Client: What surface of the target, a DUF551 domain-containing protein from Enterobacteriaceae, does this antibody Fv cover?

Target: MGWIKCSDKLPDDDDFVLIWPLPDFGVELHVGQYGCFGKKGHGWYAQVYEHYSGVEFHPIVVTHWQPLPEPPTE

Starting design: VH: QVQLVQSGAEVKKPGASVKVSCKASGYLFLFYNIHWVRQAPGQGLEWMGRIEPFNGDAKYAPRLQDRVTMTRDTSTSTVYMELSSLRSEDTAVYYCARSQALALDYWGQGTTVTVSS VL: DVVMTQSPLSLPVTLGQPASISCKSSQSLVDSNGQNRLNWFQQRPGQSPRRLIYWASDRASGVPDRFSGSGSGTDFTLKISRVEAEDVGVYYCMQTLQEPRTFGQGTRLEIK

Consultant: It covers an acidic loop, Asp12 to Asp15, along with Lys9 and hydrophobic residues including Phe16, Trp65 and Pro67. All structures and outcomes here are computed predictions, not assay results. Binder residues carry HC or LC for heavy or light chain; the rest are the target's. Numbering is sequential along each chain.

Client: How would you describe the impact of HC D57Y, S99D and D105G?

Consultant: Negative, most likely, and the variant cannot be placed reliably. HC Ser99 in CDR-H3 hydrogen-bonds to Asp15, so an aspartate there may be repelled. HC Asp57 has no steady contact and HC Asp105 lies near the like-charged Glu70, but the edits' effects cannot be separated.

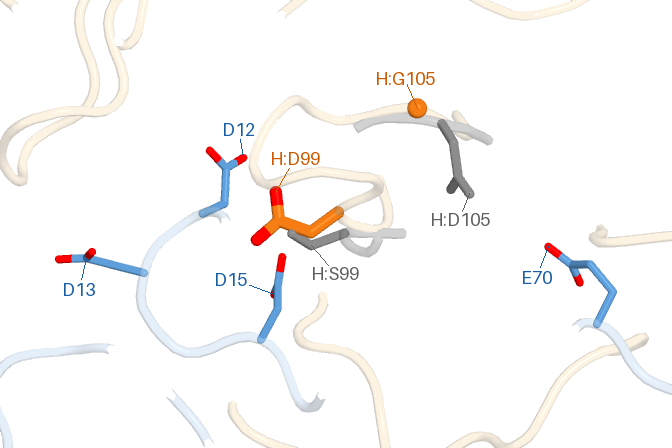
HC S99D and D105G are overlaid on the earlier pose near Asp15 and Glu70, with old side chains gray, new ones orange and target residues blue. Dashes in these pictures mark polar contacts in a single prediction; only those that persist from model to model count as bonds in the text.

Client: Do HC G26Y, E52K and A101N strengthen binding?

Consultant: No, predicted binding weakens, with no dependable pose. HC Ala101 rests against Trp65 and Pro67, where asparagine may fit poorly. The variant also reverses the charge of HC Glu52, which hydrogen-bonds to Gln33 and Gln47, and adds bulk near Pro71.

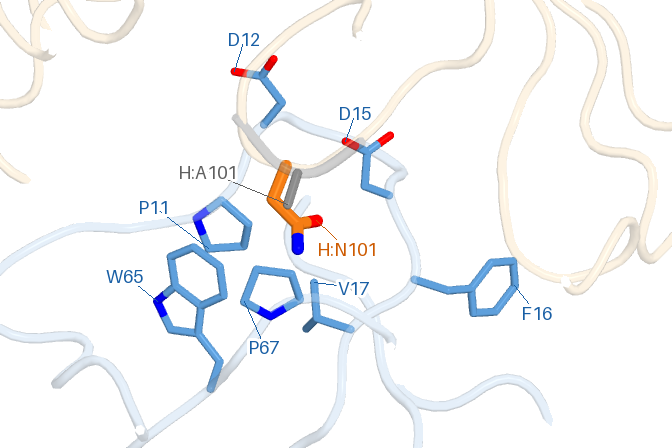
HC A101N is shown with Asp12, Asp15, Trp65 and Pro67.

Client: Does the variant with HC D57A, HC S99I and LC R101G retain, exceed or fall short of the working design's binding?

Consultant: It is predicted to fall short, and its placement is uncertain. It removes the HC Ser99 hydroxyl that bonds to Asp15 and the LC Arg101 charge that pairs with Asp12, plausibly leaving the acidic loop short of partners.

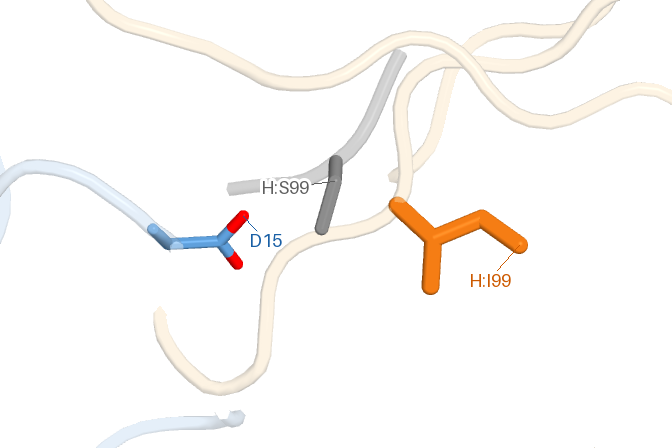
HC S99I is overlaid on the earlier pose beside Asp15.

Client: What is the impact of HC Q100G in CDR-H3?

Consultant: Positive, most likely, and it enters the working design. The glutamine only grazes Asp15, Pro67 and Leu68; glycine still brushes Asp15, while HC Arg98 loses its salt bridge to Glu70. These contacts do not explain the gain.

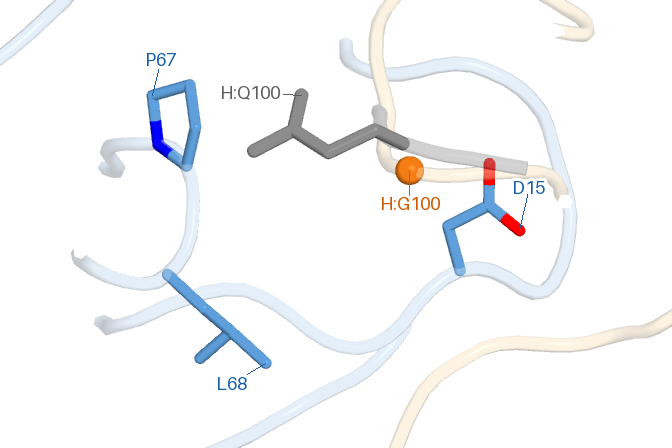
HC Q100G is shown with Asp15, Pro67 and Leu68.

Client: Does LC D58W in CDR-L2 strengthen binding?

Consultant: No, predicted binding gets far weaker, and no reliable pose emerges. LC Asp58 forms a salt bridge with Lys9, which a bulky, neutral tryptophan cannot replace.

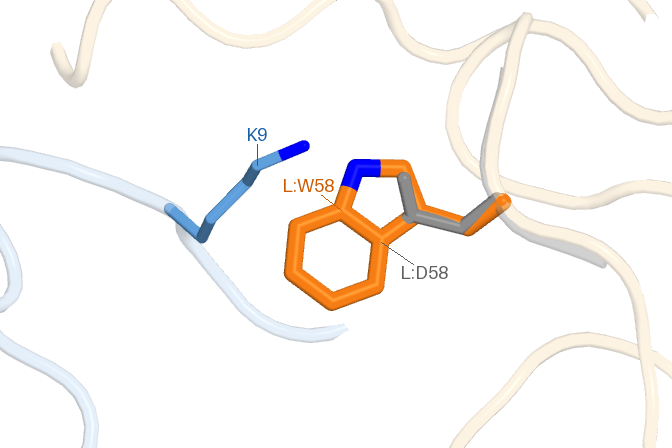
LC D58W is overlaid on the earlier pose beside Lys9.

Client: How do HC A101G, HC A103G and LC N33K compare with the working design?

Consultant: They exceed its predicted binding, and all are carried forward. HC Gly101 keeps the backbone hydrogen bonds to Asp12 and Asp15, HC Gly103 adds one to Asp12, and HC Asn33 gains one to Asp15. Removing methyl groups may let CDR-H3 settle against the acidic loop. In CDR-L1, LC Lys33 still touches Leu10 but gives up asparagine's bond to the Cys6 backbone, and LC Gln35 loses its bond to Leu10. No single edit can take the credit.

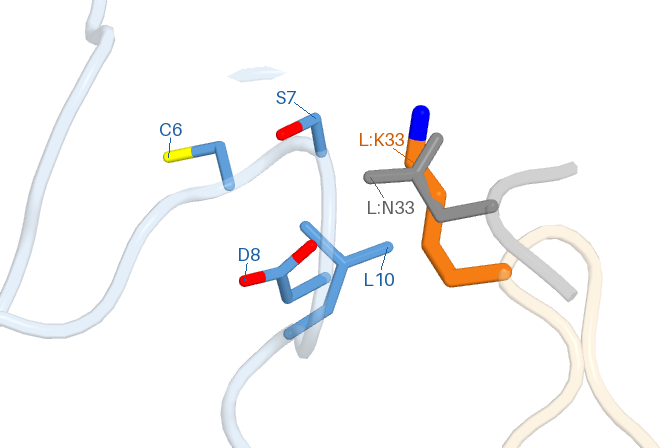
LC N33K is shown with Cys6, Ser7 and Leu10.

Client: How would you describe the impact of HC N33E in CDR-H1?

Consultant: Strongly negative, most likely, with no trustworthy pose. HC Asn33 hydrogen-bonds to Asp15 and the Asp14 backbone. Glutamate lacks the amide donor and probably brings repulsion from those aspartates.

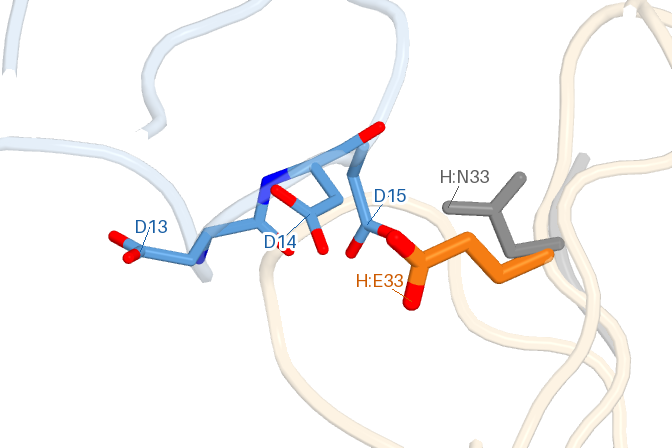
HC N33E is overlaid on the earlier pose near Asp13, Asp14 and Asp15.

Client: Does HC G100D strengthen binding?

Consultant: No, predicted binding stays about the same, so glycine remains. Both residues merely skim Asp15 and Pro67, which may be why an acid is tolerated. New contacts from HC Phe54 to Val55 and from LC Arg37 to the Leu10 and Pro11 backbone bring no net benefit.

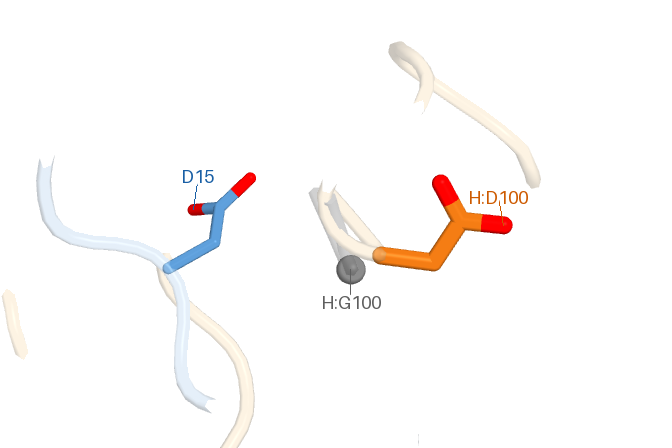
HC G100D is shown beside Asp15.

Client: Do HC L30E and E52M retain, exceed or fall short of the working design's binding?

Consultant: They are predicted to exceed it, and both are kept. In CDR-H2, HC Met52 lies against Phe16 as glutamate does, but without the hydrogen bonds to Gln33 and Gln47. HC position 30 only grazes Phe16 either way. A nonpolar neighbour may suit that ring better than a carboxylate, though neither edit is isolated.

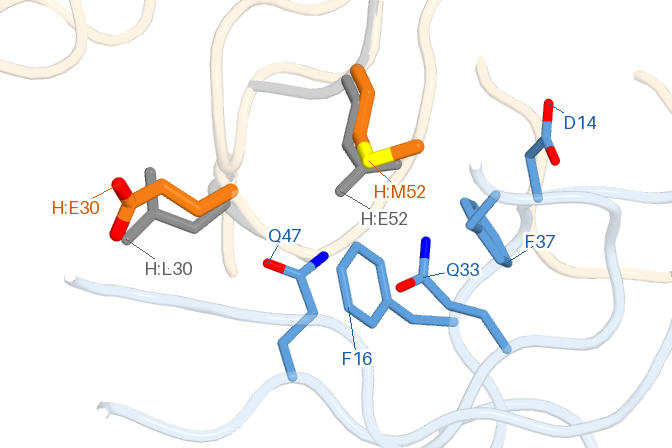
HC E52M and L30E are shown with Phe16, Gln33 and Gln47.

Client: What is the impact of HC F31L with LC K33N?

Consultant: Strongly negative, most likely. In CDR-H1, HC Phe31 covers Phe16 and Val31; leucine keeps Phe16 but trades Val31 for Leu68. LC Asn33 regains hydrogen bonds to the Cys6 and Ser7 backbone. Losing the aromatic ring, the lysine's charge or both may outweigh those bonds.

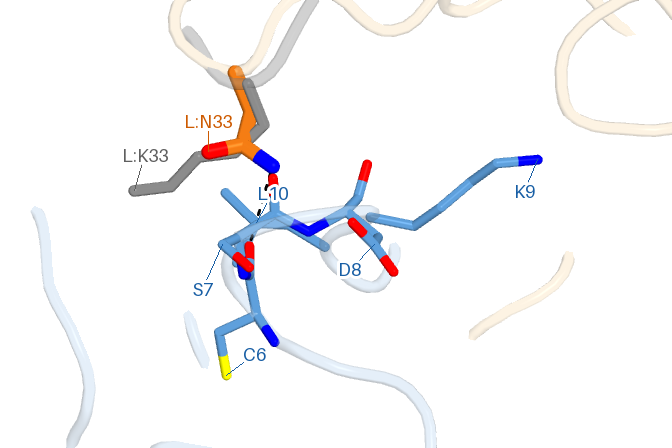
LC K33N is shown with Cys6, Ser7 and Leu10.

Client: Do HC F31W, HC M52Q and LC D58Q strengthen binding?

Consultant: No, modelled binding gets weaker. HC Trp31 preserves contact with Phe16 and Val31, while HC Gln52 exchanges Phe16 packing for hydrogen bonds to Gln47 and the Asp14 backbone. The salt bridges from LC position 58 to Lys9 and LC Arg37 to Asp12 disappear, and the new bonds apparently fail to compensate.

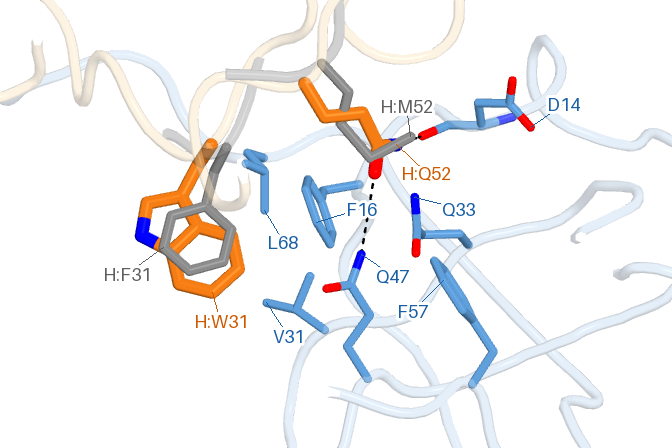
HC M52Q and F31W are shown with Asp14, Phe16, Val31 and Gln47.

Client: On the present working design, does LC D58W retain, exceed or fall short of its binding?

Consultant: It is expected to fall short. Here the tryptophan leans on Lys9, but that packing seems a poor substitute for aspartate's salt bridge.

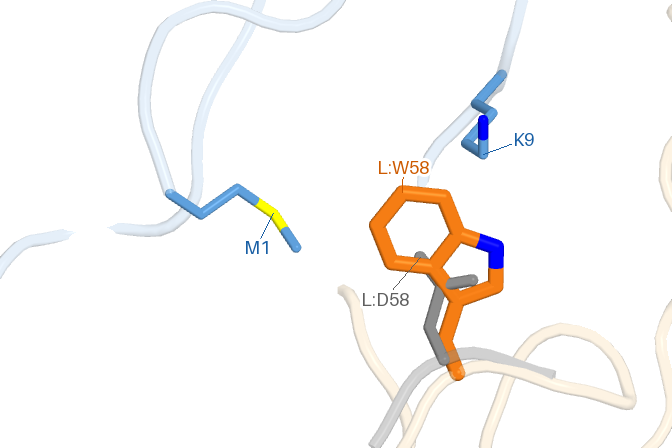
LC D58W is shown with Met1 and Lys9.

Client: How would you describe the impact of HC G101W with LC Q35W?

Consultant: Strongly negative, most likely, and the pose is unresolved. HC Gly101 holds its backbone against Asp12 and Asp15, and LC Gln35 rests on Lys9. A large indole ring could crowd either site.

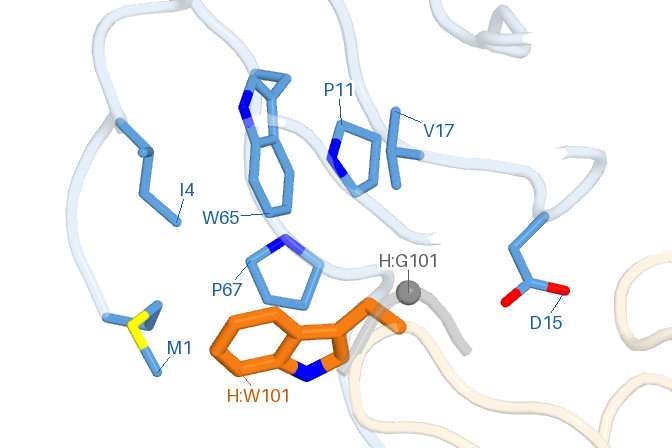
HC G101W is shown with Pro11, Asp15, Trp65 and Pro67.

Client: Do HC G100K and G103V strengthen binding?

Consultant: No, predicted binding gets far weaker. HC Lys100 gains Pro67 packing, a bond to the Leu68 backbone and a salt bridge with Glu70. However, HC Val103 loses glycine's backbone bond to Asp12, LC Arg37 loses its bridge to Asp12, and HC Phe31 leaves Val31. Although HC Ser99 picks up a bond to Asp12, the original arrangement there may matter more than the added contacts.

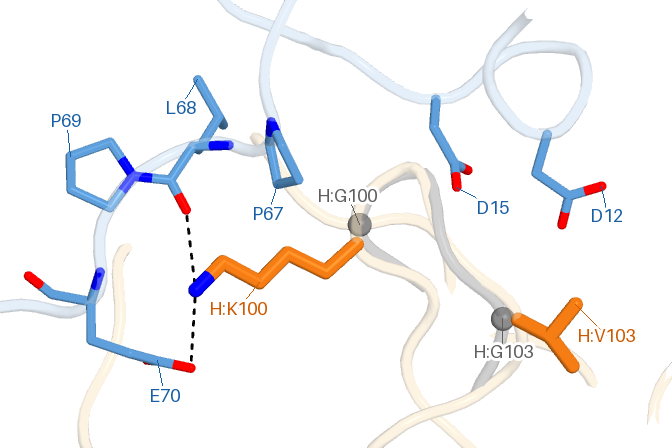
HC G100K and G103V are shown with Asp12, Pro67, Leu68 and Glu70.

Client: Where does LC K33W stand against the working design?

Consultant: Its predicted binding falls far short. Lysine lies along Ser7 and Leu10, whereas tryptophan contacts Leu10 and Tyr34. LC Arg37 switches from Asp12 to Asp13, and HC Leu102 leaves Met1. Despite some new contacts nearby, the added bulk may shift the interface, and the lost positive charge may matter on this acidic surface.

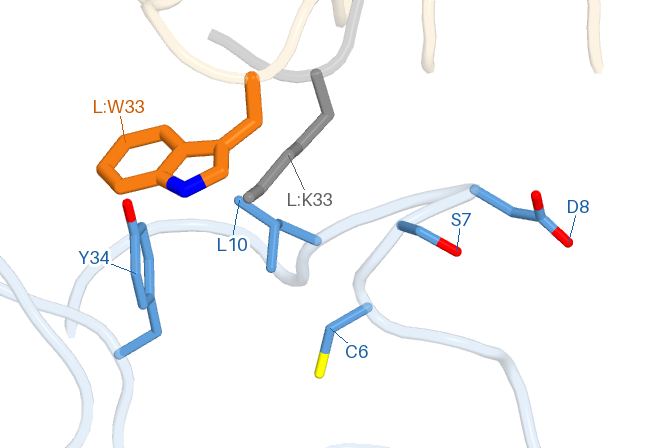
LC K33W is shown with Ser7, Leu10 and Tyr34.

Client: Which design is best overall?

Consultant: The one carrying HC L30E, E52M, Q100G, A101G and A103G with LC N33K. It is predicted to bind far better than the start, with moderate confidence in its interface.

Final design: VH: QVQLVQSGAEVKKPGASVKVSCKASGYLFEFYNIHWVRQAPGQGLEWMGRIMPFNGDAKYAPRLQDRVTMTRDTSTSTVYMELSSLRSEDTAVYYCARSGGLGLDYWGQGTTVTVSS VL: DVVMTQSPLSLPVTLGQPASISCKSSQSLVDSKGQNRLNWFQQRPGQSPRRLIYWASDRASGVPDRFSGSGSGTDFTLKISRVEAEDVGVYYCMQTLQEPRTFGQGTRLEIK

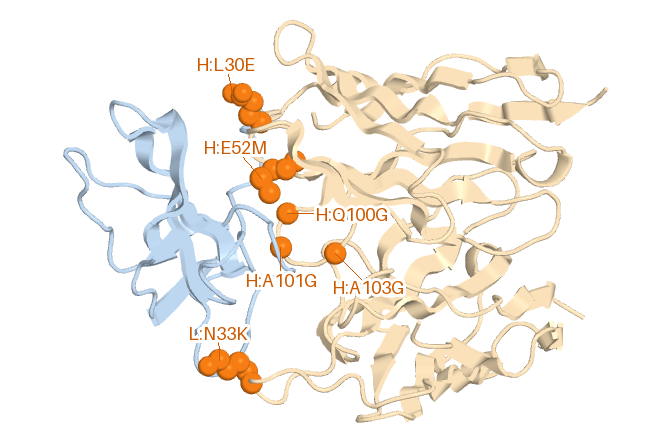
The whole final complex shows the target in pale blue, the binder in pale orange and the changed side chains as orange spheres.

Client: What does this target want from a binder?

Consultant: The predictions favor positive charges and hydrogen-bond donors around the acidic loop: HC Arg50 and HC Lys59 for Asp14, LC Arg37 and LC Arg101 for Asp12, and HC Asn33 and HC Ser99 for Asp15. They favor a glycine-rich CDR-H3, with HC Gly101 and HC Gly103 bonding through their backbones. Phe16 is best served by the nonpolar HC Phe31, HC Met52 and HC Phe54, and Lys9 by the aromatic LC Trp55 and acidic LC Asp58, with LC Lys33 along Ser7 and Leu10.

They argue against an acid at HC 33 and tryptophan at LC 33 or LC 58. Less directly, from combined edits, they also disfavor replacing HC Ser99 or adding bulk at HC 101 and HC 103. Extra contacts alone do not ensure better predicted binding, particularly when Asp12 or Lys9 loses a salt bridge.